# Tuning a minibinder against a GspG-related protein

The target was the general secretion pathway GspG-related transmembrane protein from Burkholderiales.

Target sequence: MLLGALGHQLRVGLEHIRDALDAYKRAVDTGEIQSPGTLSGYPPTLATLVNGVPSARDPDHHRLYFLRAIPRDPFAPASQTAEQTWAPRSYRSSAEAPQPGDDVYDVHSSSEEVGLDGRPYKQW

Starting minibinder sequence: MNKKAMEFLEENYEYAKNIFFSLPSYTREDIKEFLRLFFRLSDPSIKPTEEDIEALAEYLEKRLKRDA

The two are predicted to dock like this:
């Protein structure tokens, strides 16, 4: 059934992005990334996870990549690029009042649609 | 036939193709459900009737099979 499959796609996409954000932060905390571009150590954009950053431990400064491609939110308008489909939440903002900022700590769906369990997708 | 709906679907065919090609299987009813969601999310000013949805689904199903 389509809605169940799209809901699953949303959950998987969120999980992949969140895992990549955490891996980026760990690389900053361990010194593998020495110029993260943000005070929090989270990346400045989702595109940073795909484009990669130089490894401080690699003598040739080969890039570290954290995500092969930004997954698309299946409940976003068709006109948006994959990155545009996500609402970013900065490190300094709260879960209850998520706001964009200088970094990307988390992402959420921008959709007002609700899942089969009655929870709005933007709260996943 | 709703010409605005057909033109909008044609403009966004790659978006629809990517969704259905990622699924292990789908039915005509899945395509109709997608079309109802697609217009609601992407251009709510386009209000196809259920008769329009059936015609668009037939078109989209044929095109998806041709490109598979």
């Amino acid at each position: 059934m389509l809605l169940g499959a799209l809901g699953h796609q949303l959950r998987v996409g969120l999980e992949h992005i969140r895992d990549a954000l955490d891996a980026y932060k760990r690389a900053v905390d361990t010194g593998e990334i020495q110029s993260p571009g943000t005070l929090s150590g989270y990346p400045p954009t989702l595109a940073t996870l795909v484009n990669g950053v130089p490894s401080a431990r690699d003598p040739d400064h080969h890039r570290l990549y954290f995500l092969r491609a930004i997954p698309r939110d299946p409940f976003a308008p068709a006109s948006q690029t994959a990155e545009q489909t996500w609402a970013p939440r900065s490190y300094r903002s709260s879960a209850e009042a998520p706001q964009p900022g200088d970094d990307v700590y988390d992402v959420h769906s921008s959709s007002e649609e609700v899942g089969l369990d009655g929870r709005p997708y933007k709260q996943w | 036939m709703n010409k605005k709906a057909m033109e909008f679907l044609e403009e966004n065919y790659e978006y629809a193709k990517n969704i259905f090609f990622s699924l292990p299987s789908y039915t005509r009813e899945d395509i109709k459900e997608f079309l109802r969601l697609f217009f609601r999310l992407s251009d709510p000013s386009i209000k196809p009737t259920e008769e329009d949805i059936e015609a668009l689904a037939e078109y989209l199903e044929k095109r998806l099979k041709r490109d598979a």

Every structure and binding outcome below was predicted by a model, and none was measured.

## 1. E61D

Predicted binding was about unchanged after E61D, in the binder's third helix. The substitution shortened an acidic side chain while keeping its charge. Neither version could be placed reliably on the target, and the starting design remained the parent sequence, the best design so far and the basis for the next mutant.

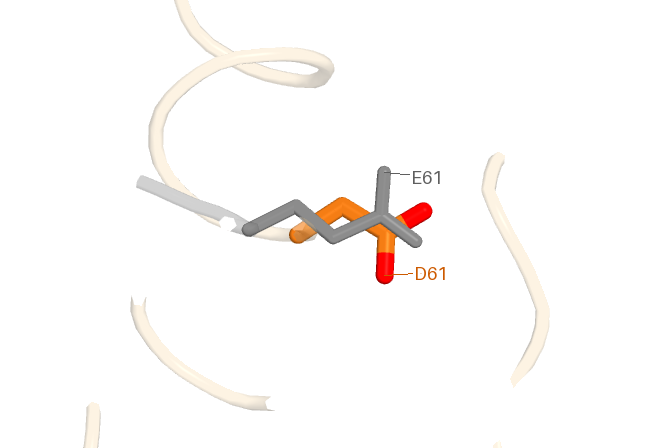
E61D, with no target residue near enough to draw; close-ups show the old side chain in gray, the new one in orange and target residues in blue. Only one of the repeated predictions is pictured each time, with dashes for its possible hydrogen bonds; the text goes by what most predictions agree on, which may be fewer bonds.

## 2. E33A

Set against the parent sequence, the E33A mutant was a weaker predicted binder and was dropped. Alanine removed both the charge and most of the length of this helix 2 side chain. Either might have mattered, but there was no dependable bound structure to tell them apart.

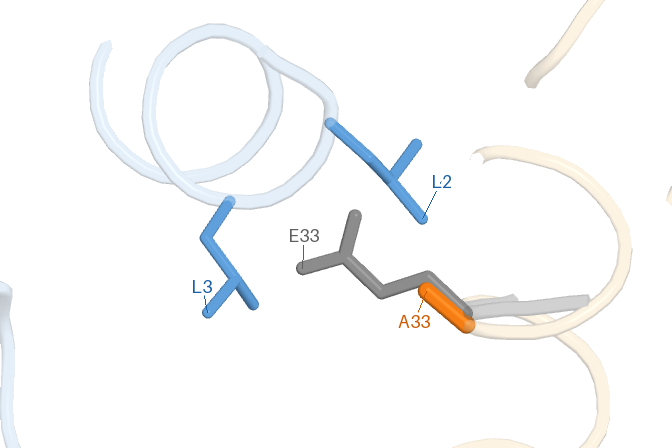
Binder substitution E33A with target residues L2 and L3.

## 3. L23R

L23R looked like a step backward in the predictions. It put a long, positively charged side chain in place of a hydrophobic one in the loop between the binder's first two helices. Both docking arrangements were uncertain, so no particular contact could be blamed. Leucine stayed.

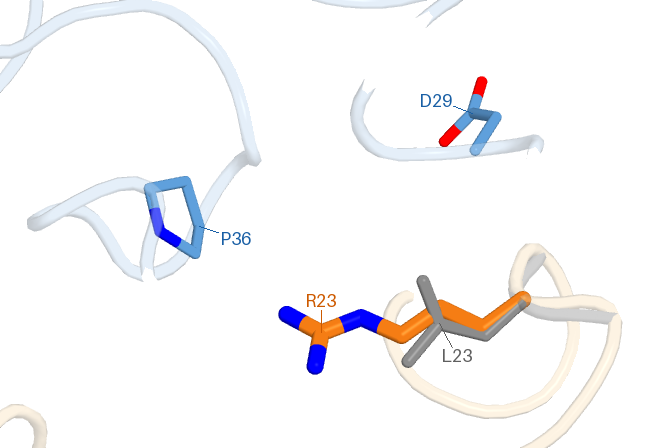
L23R with target D29 and P36, the old binder superimposed on the new pose.

## 4. S42D

The S42D mutant was predicted to lose affinity and was set aside. A small, neutral hydroxyl in helix 2 became a carboxylate. A charged group can be costly to pull out of water, although without a trustworthy complex that explanation was only a guess.

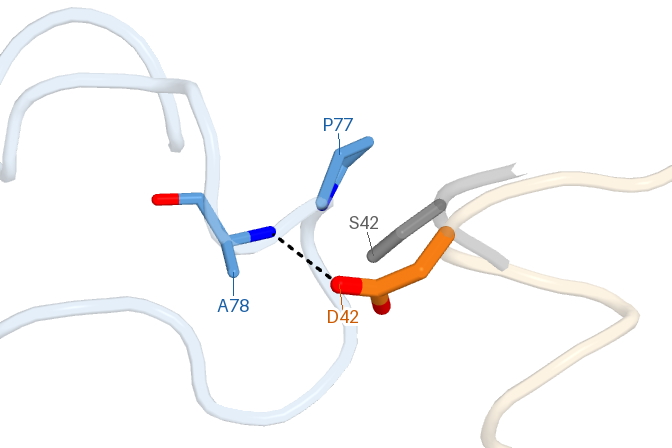
Binder substitution S42D with target P77 and A78.

## 5. F38Y

The computed effect of F38Y on binding was unfavorable. Tyrosine added just a hydroxyl to this aromatic ring in helix 2. Neither version settled into a clear binding mode that could explain the cost, and phenylalanine was retained.

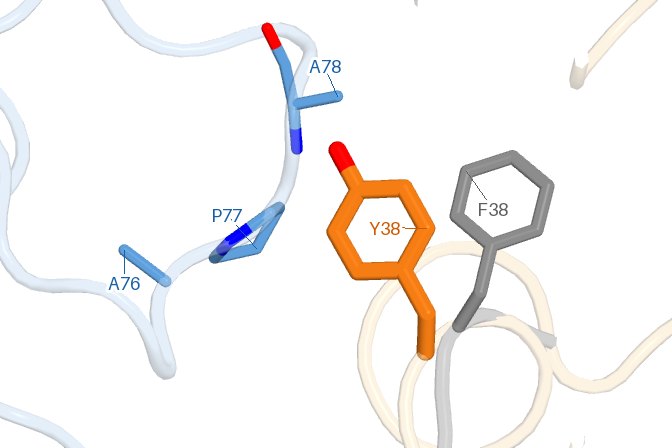
F38Y shown with target residues A76, P77 and A78.

## 6. D30V

Modelled binding fell after D30V, so aspartate stayed in helix 2. Valine removed a charged hydrogen-bond acceptor and introduced a branched side chain that helices tend to accommodate poorly. The binder's placement was too uncertain to show whether either change was responsible.

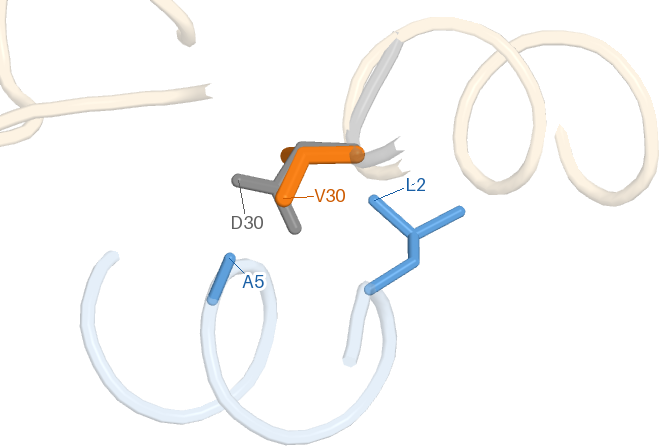
D30V with target L2 and A5, the old binder overlaid on the new pose.

## 7. L37G

Compared with the parent sequence, L37G was a weaker predicted binder and was discarded. Glycine stripped a hydrophobic side chain from helix 2 and may also have loosened the helix. Again, neither complex was defined well enough for a comparison of contacts.

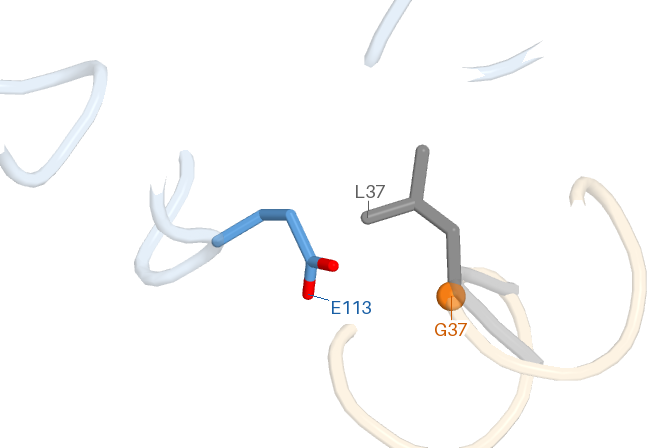
L37G with target E113, the old binder aligned to the new pose.

## 8. L41T

Honestly, L41T looked like an improvement in the model. The starting design had no reliable placement, but this mutant did, with T41 in helix 2 grazing target F75, P77 and E113.

Such light contacts hardly explained the gain. One possibility was that the smaller, more polar threonine fitted more easily where two nonpolar rings met an acidic side chain. The L41T mutant became the parent sequence.

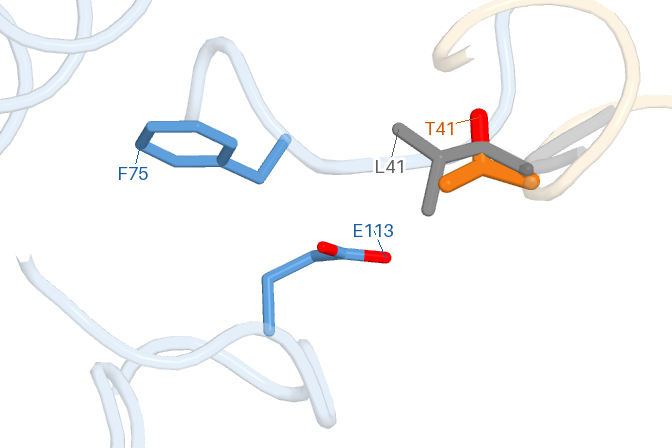
Binder substitution L41T with target F75 and E113.

## 9. S42N

S42N, at the next position in helix 2, was predicted to gain a great deal of affinity. In the parent sequence, S42 hydrogen-bonded to the backbone of target A78. Asparagine kept that bond and also packed against target P77. Binder T41 now rested against P77 as well, while binder E33 lost its packing against target L2.

The longer amide probably let one side chain both bond to this target loop and cover its proline. Similarly shaped aspartate had fared worse, suggesting a need for a neutral group or a hydrogen-bond donor, although it was tried before L41T. S42N was carried forward.

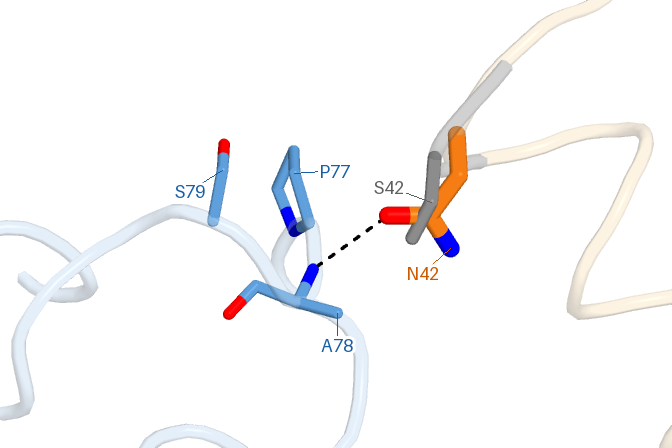
S42N alongside target residues P77, A78 and S79.

## 10. E33K

The predicted effect of E33K was strongly unfavorable. Binder E33 had lain against L3 in the target's N-terminal helix, and with lysine the model could no longer place the binder reliably. Together with the earlier alanine result, this charge reversal suggested that glutamate's acidic tip mattered. The parent sequence was kept.

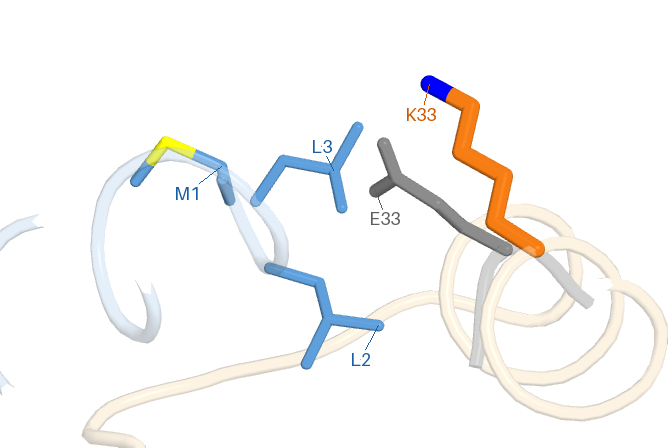
E33K with target residues M1, L2 and L3.

## 11. N12D

Computed binding dropped sharply after N12D, in helix 1. Both asparagine and aspartate only brushed target A78, and binder D30 even gained packing against target M1, so the contacts did not explain the loss. As with S42D, a negative charge near A78 may have been unwelcome. Asparagine stayed.

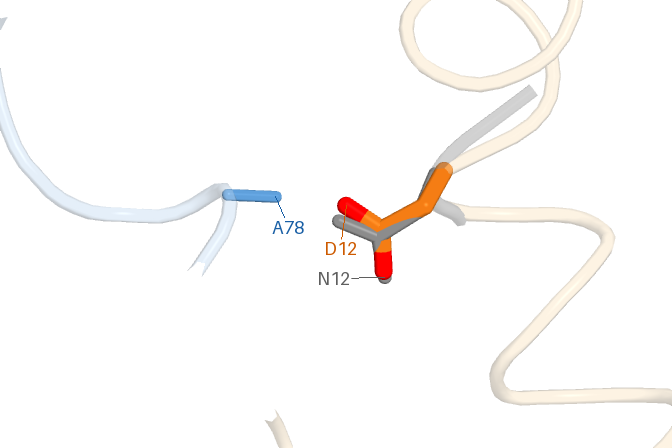
Binder substitution N12D with target A78.

## 12. I19T

Set against the parent sequence, I19T was a stronger predicted binder. Isoleucine and threonine at this helix 1 position each made only glancing contact with target L2 and L6. Elsewhere, however, binder E33 recovered its packing against target L2.

The benefit may therefore have been indirect, with a smaller side chain letting the target helix settle better against the binder. I19T joined L41T and S42N in the parent sequence.

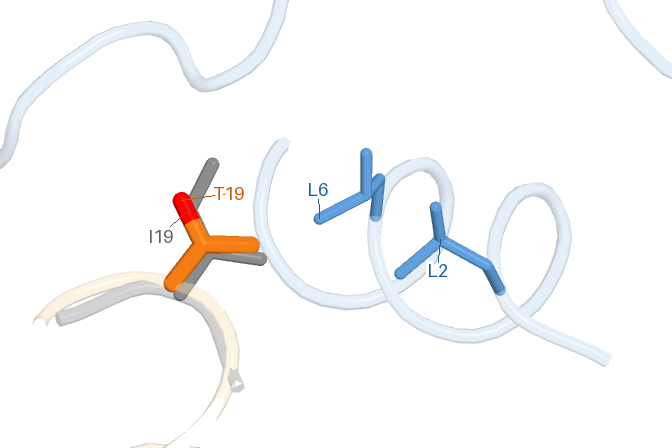
I19T shown with target L2 and L6.

## 13. T27S

T27S looked like a wash in the predictions. It removed a methyl group and kept the hydroxyl in the loop before binder helix 2. Neither residue made lasting contact with the target, which fitted the neutral result, and threonine was retained.

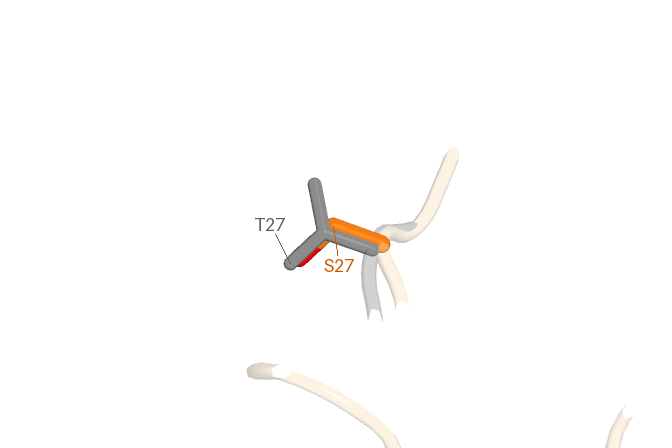
Binder substitution T27S, with no target residue close enough to show.

## 14. E61D

Tried again on the current parent sequence, E61D was predicted to keep about the same affinity. This time the complex was well enough defined to show that neither acidic side chain in helix 3 consistently reached the target. The substitution was not adopted.

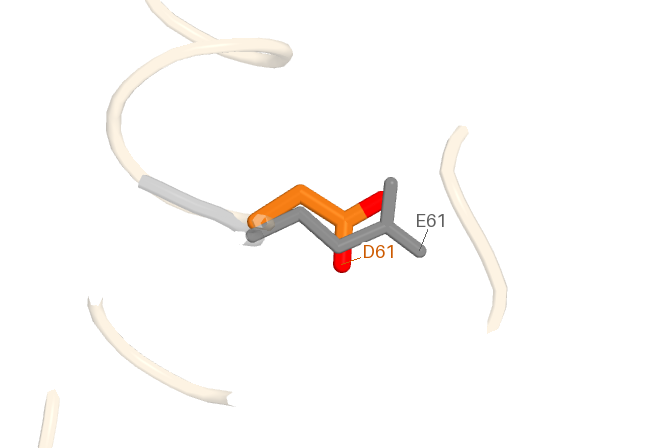
E61D on the binder, with no target residue within drawing range.

## 15. L23A

The modelled effect of L23A on binding was highly unfavorable. From its loop, binder L23 had lightly touched target L2 and A5, whereas alanine held no persistent contact. Binder F20 gained packing against target L6, but that evidently did not compensate.

Since arginine had also done worse here, the position seemed to need both bulk and hydrophobicity, perhaps to support the loop as well as to meet the target. Leucine was kept.

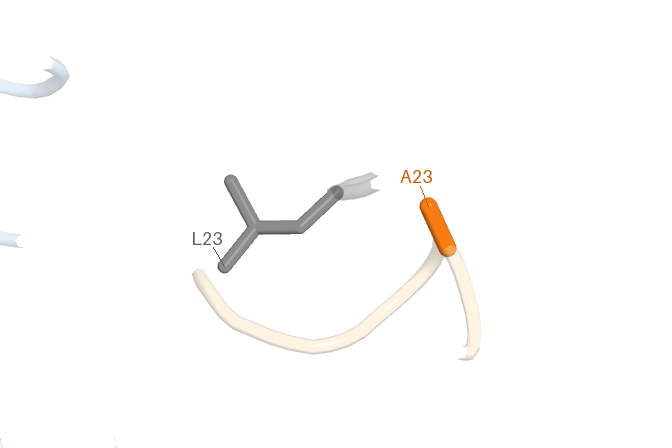
L23A with the old binder superimposed on the new pose and no target residue near enough to draw.

## 16. F34S

Predicted binding was greatly reduced after F34S, in helix 2. The phenylalanine ring had packed against target L2, and the serine mutant had no dependable binding mode. A small polar side chain probably could not replace that hydrophobic surface, and losing the ring may also have weakened the binder's fold. The mutant was dropped.

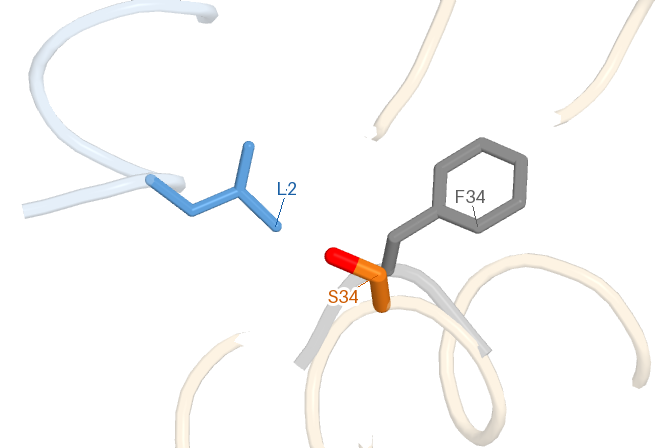
Binder substitution F34S with target L2.

## 17. F20L

Relative to the parent sequence, F20L was a stronger binder in the model. Like phenylalanine before it, leucine at this helix 1 position only skimmed target L2. The new contact appeared two residues along, where binder S22 formed a hydrogen bond to target Q9.

Trimming the side chain while keeping it hydrophobic may have let the helix shift enough to make that bond. F20L was carried forward.

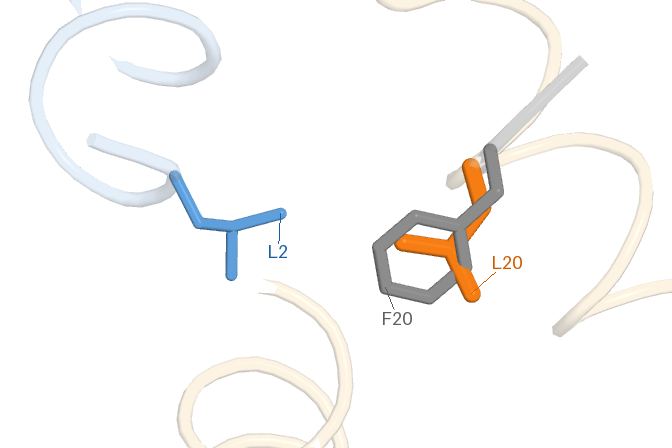
F20L shown with target residue L2.

## 18. E33W

Honestly, E33W looked like a large step backward in predicted binding. In the parent sequence, binder E33 hydrogen-bonded to the backbone of target L2 and packed against target L2 and L3. With tryptophan, the binder's placement became uncertain.

Backbone NH groups are exposed at the start of a helix, and a carboxylate suits them well. Alanine, lysine and tryptophan side chains cannot fill that role, which could explain why all three did worse. Glutamate stayed.

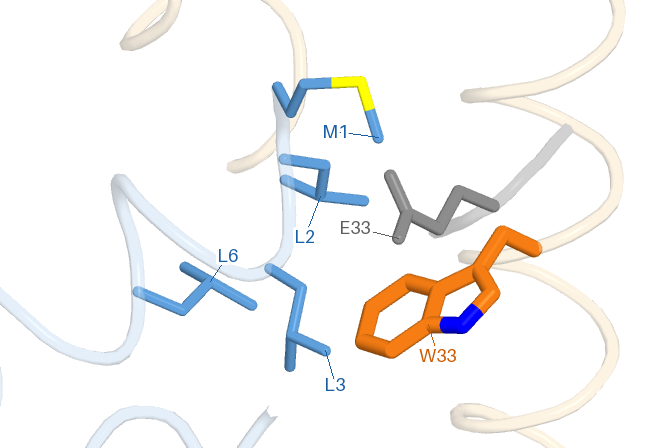
E33W with target residues M1, L2, L3 and L6.

## The final design

The best design overall was I19T/F20L/L41T/S42N. It was predicted to bind far better than the starting design, and its interface was modelled with confidence.

Final sequence: MNKKAMEFLEENYEYAKNTLFSLPSYTREDIKEFLRLFFRTNDPSIKPTEEDIEALAEYLEKRLKRDA

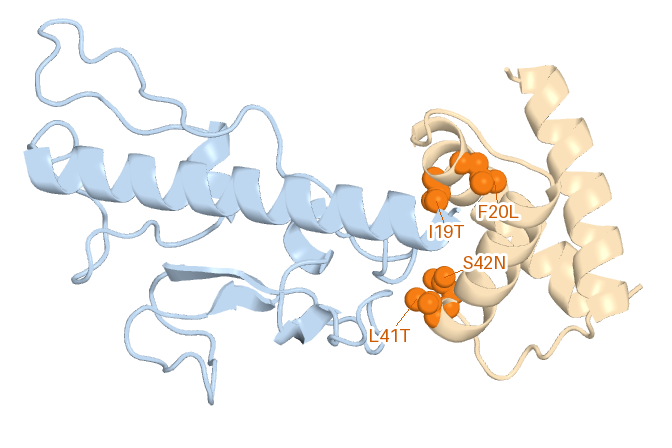
The whole final complex, with the target in pale blue, the binder in pale orange and side chains that differ from the start as orange spheres.

## What this target wants from a binder

The predictions favored a binder that gripped two patches. At the target's N-terminal helix, binder L23 and F34 supplied hydrophobic surface for target L2. The acidic binder residues D30 and E33 packed against that same leucine and hydrogen-bonded to its backbone, with E33 also covering target L3. Further along, the small polar binder residue S22 bonded to target Q9.

At the second patch, formed by target loops, the predictions favored modest, neutral polar side chains at binder positions 41 and 42. T41 and N42 both sat against target P77, and N42 bonded to the backbone of target A78. Around them, hydrophobic binder L37 met target F75 and E113, aromatic binder Y15 covered target A78, and binder R40 formed a salt bridge with target E113. Y15, S22 and R40 were never varied, so their roles rested on the modelled structure alone.

At the edge of the interface, somewhat smaller side chains at binder positions 19 and 20 were favored, apparently by helping other residues make contact. Conservative substitutions at 27 and 61 made little difference. The predictions argued against replacing the binder's acids at 30 and 33, giving up hydrophobic bulk at 23, 34 or 37, adding a hydroxyl to F38, or putting aspartate at 12 or 42, near target A78.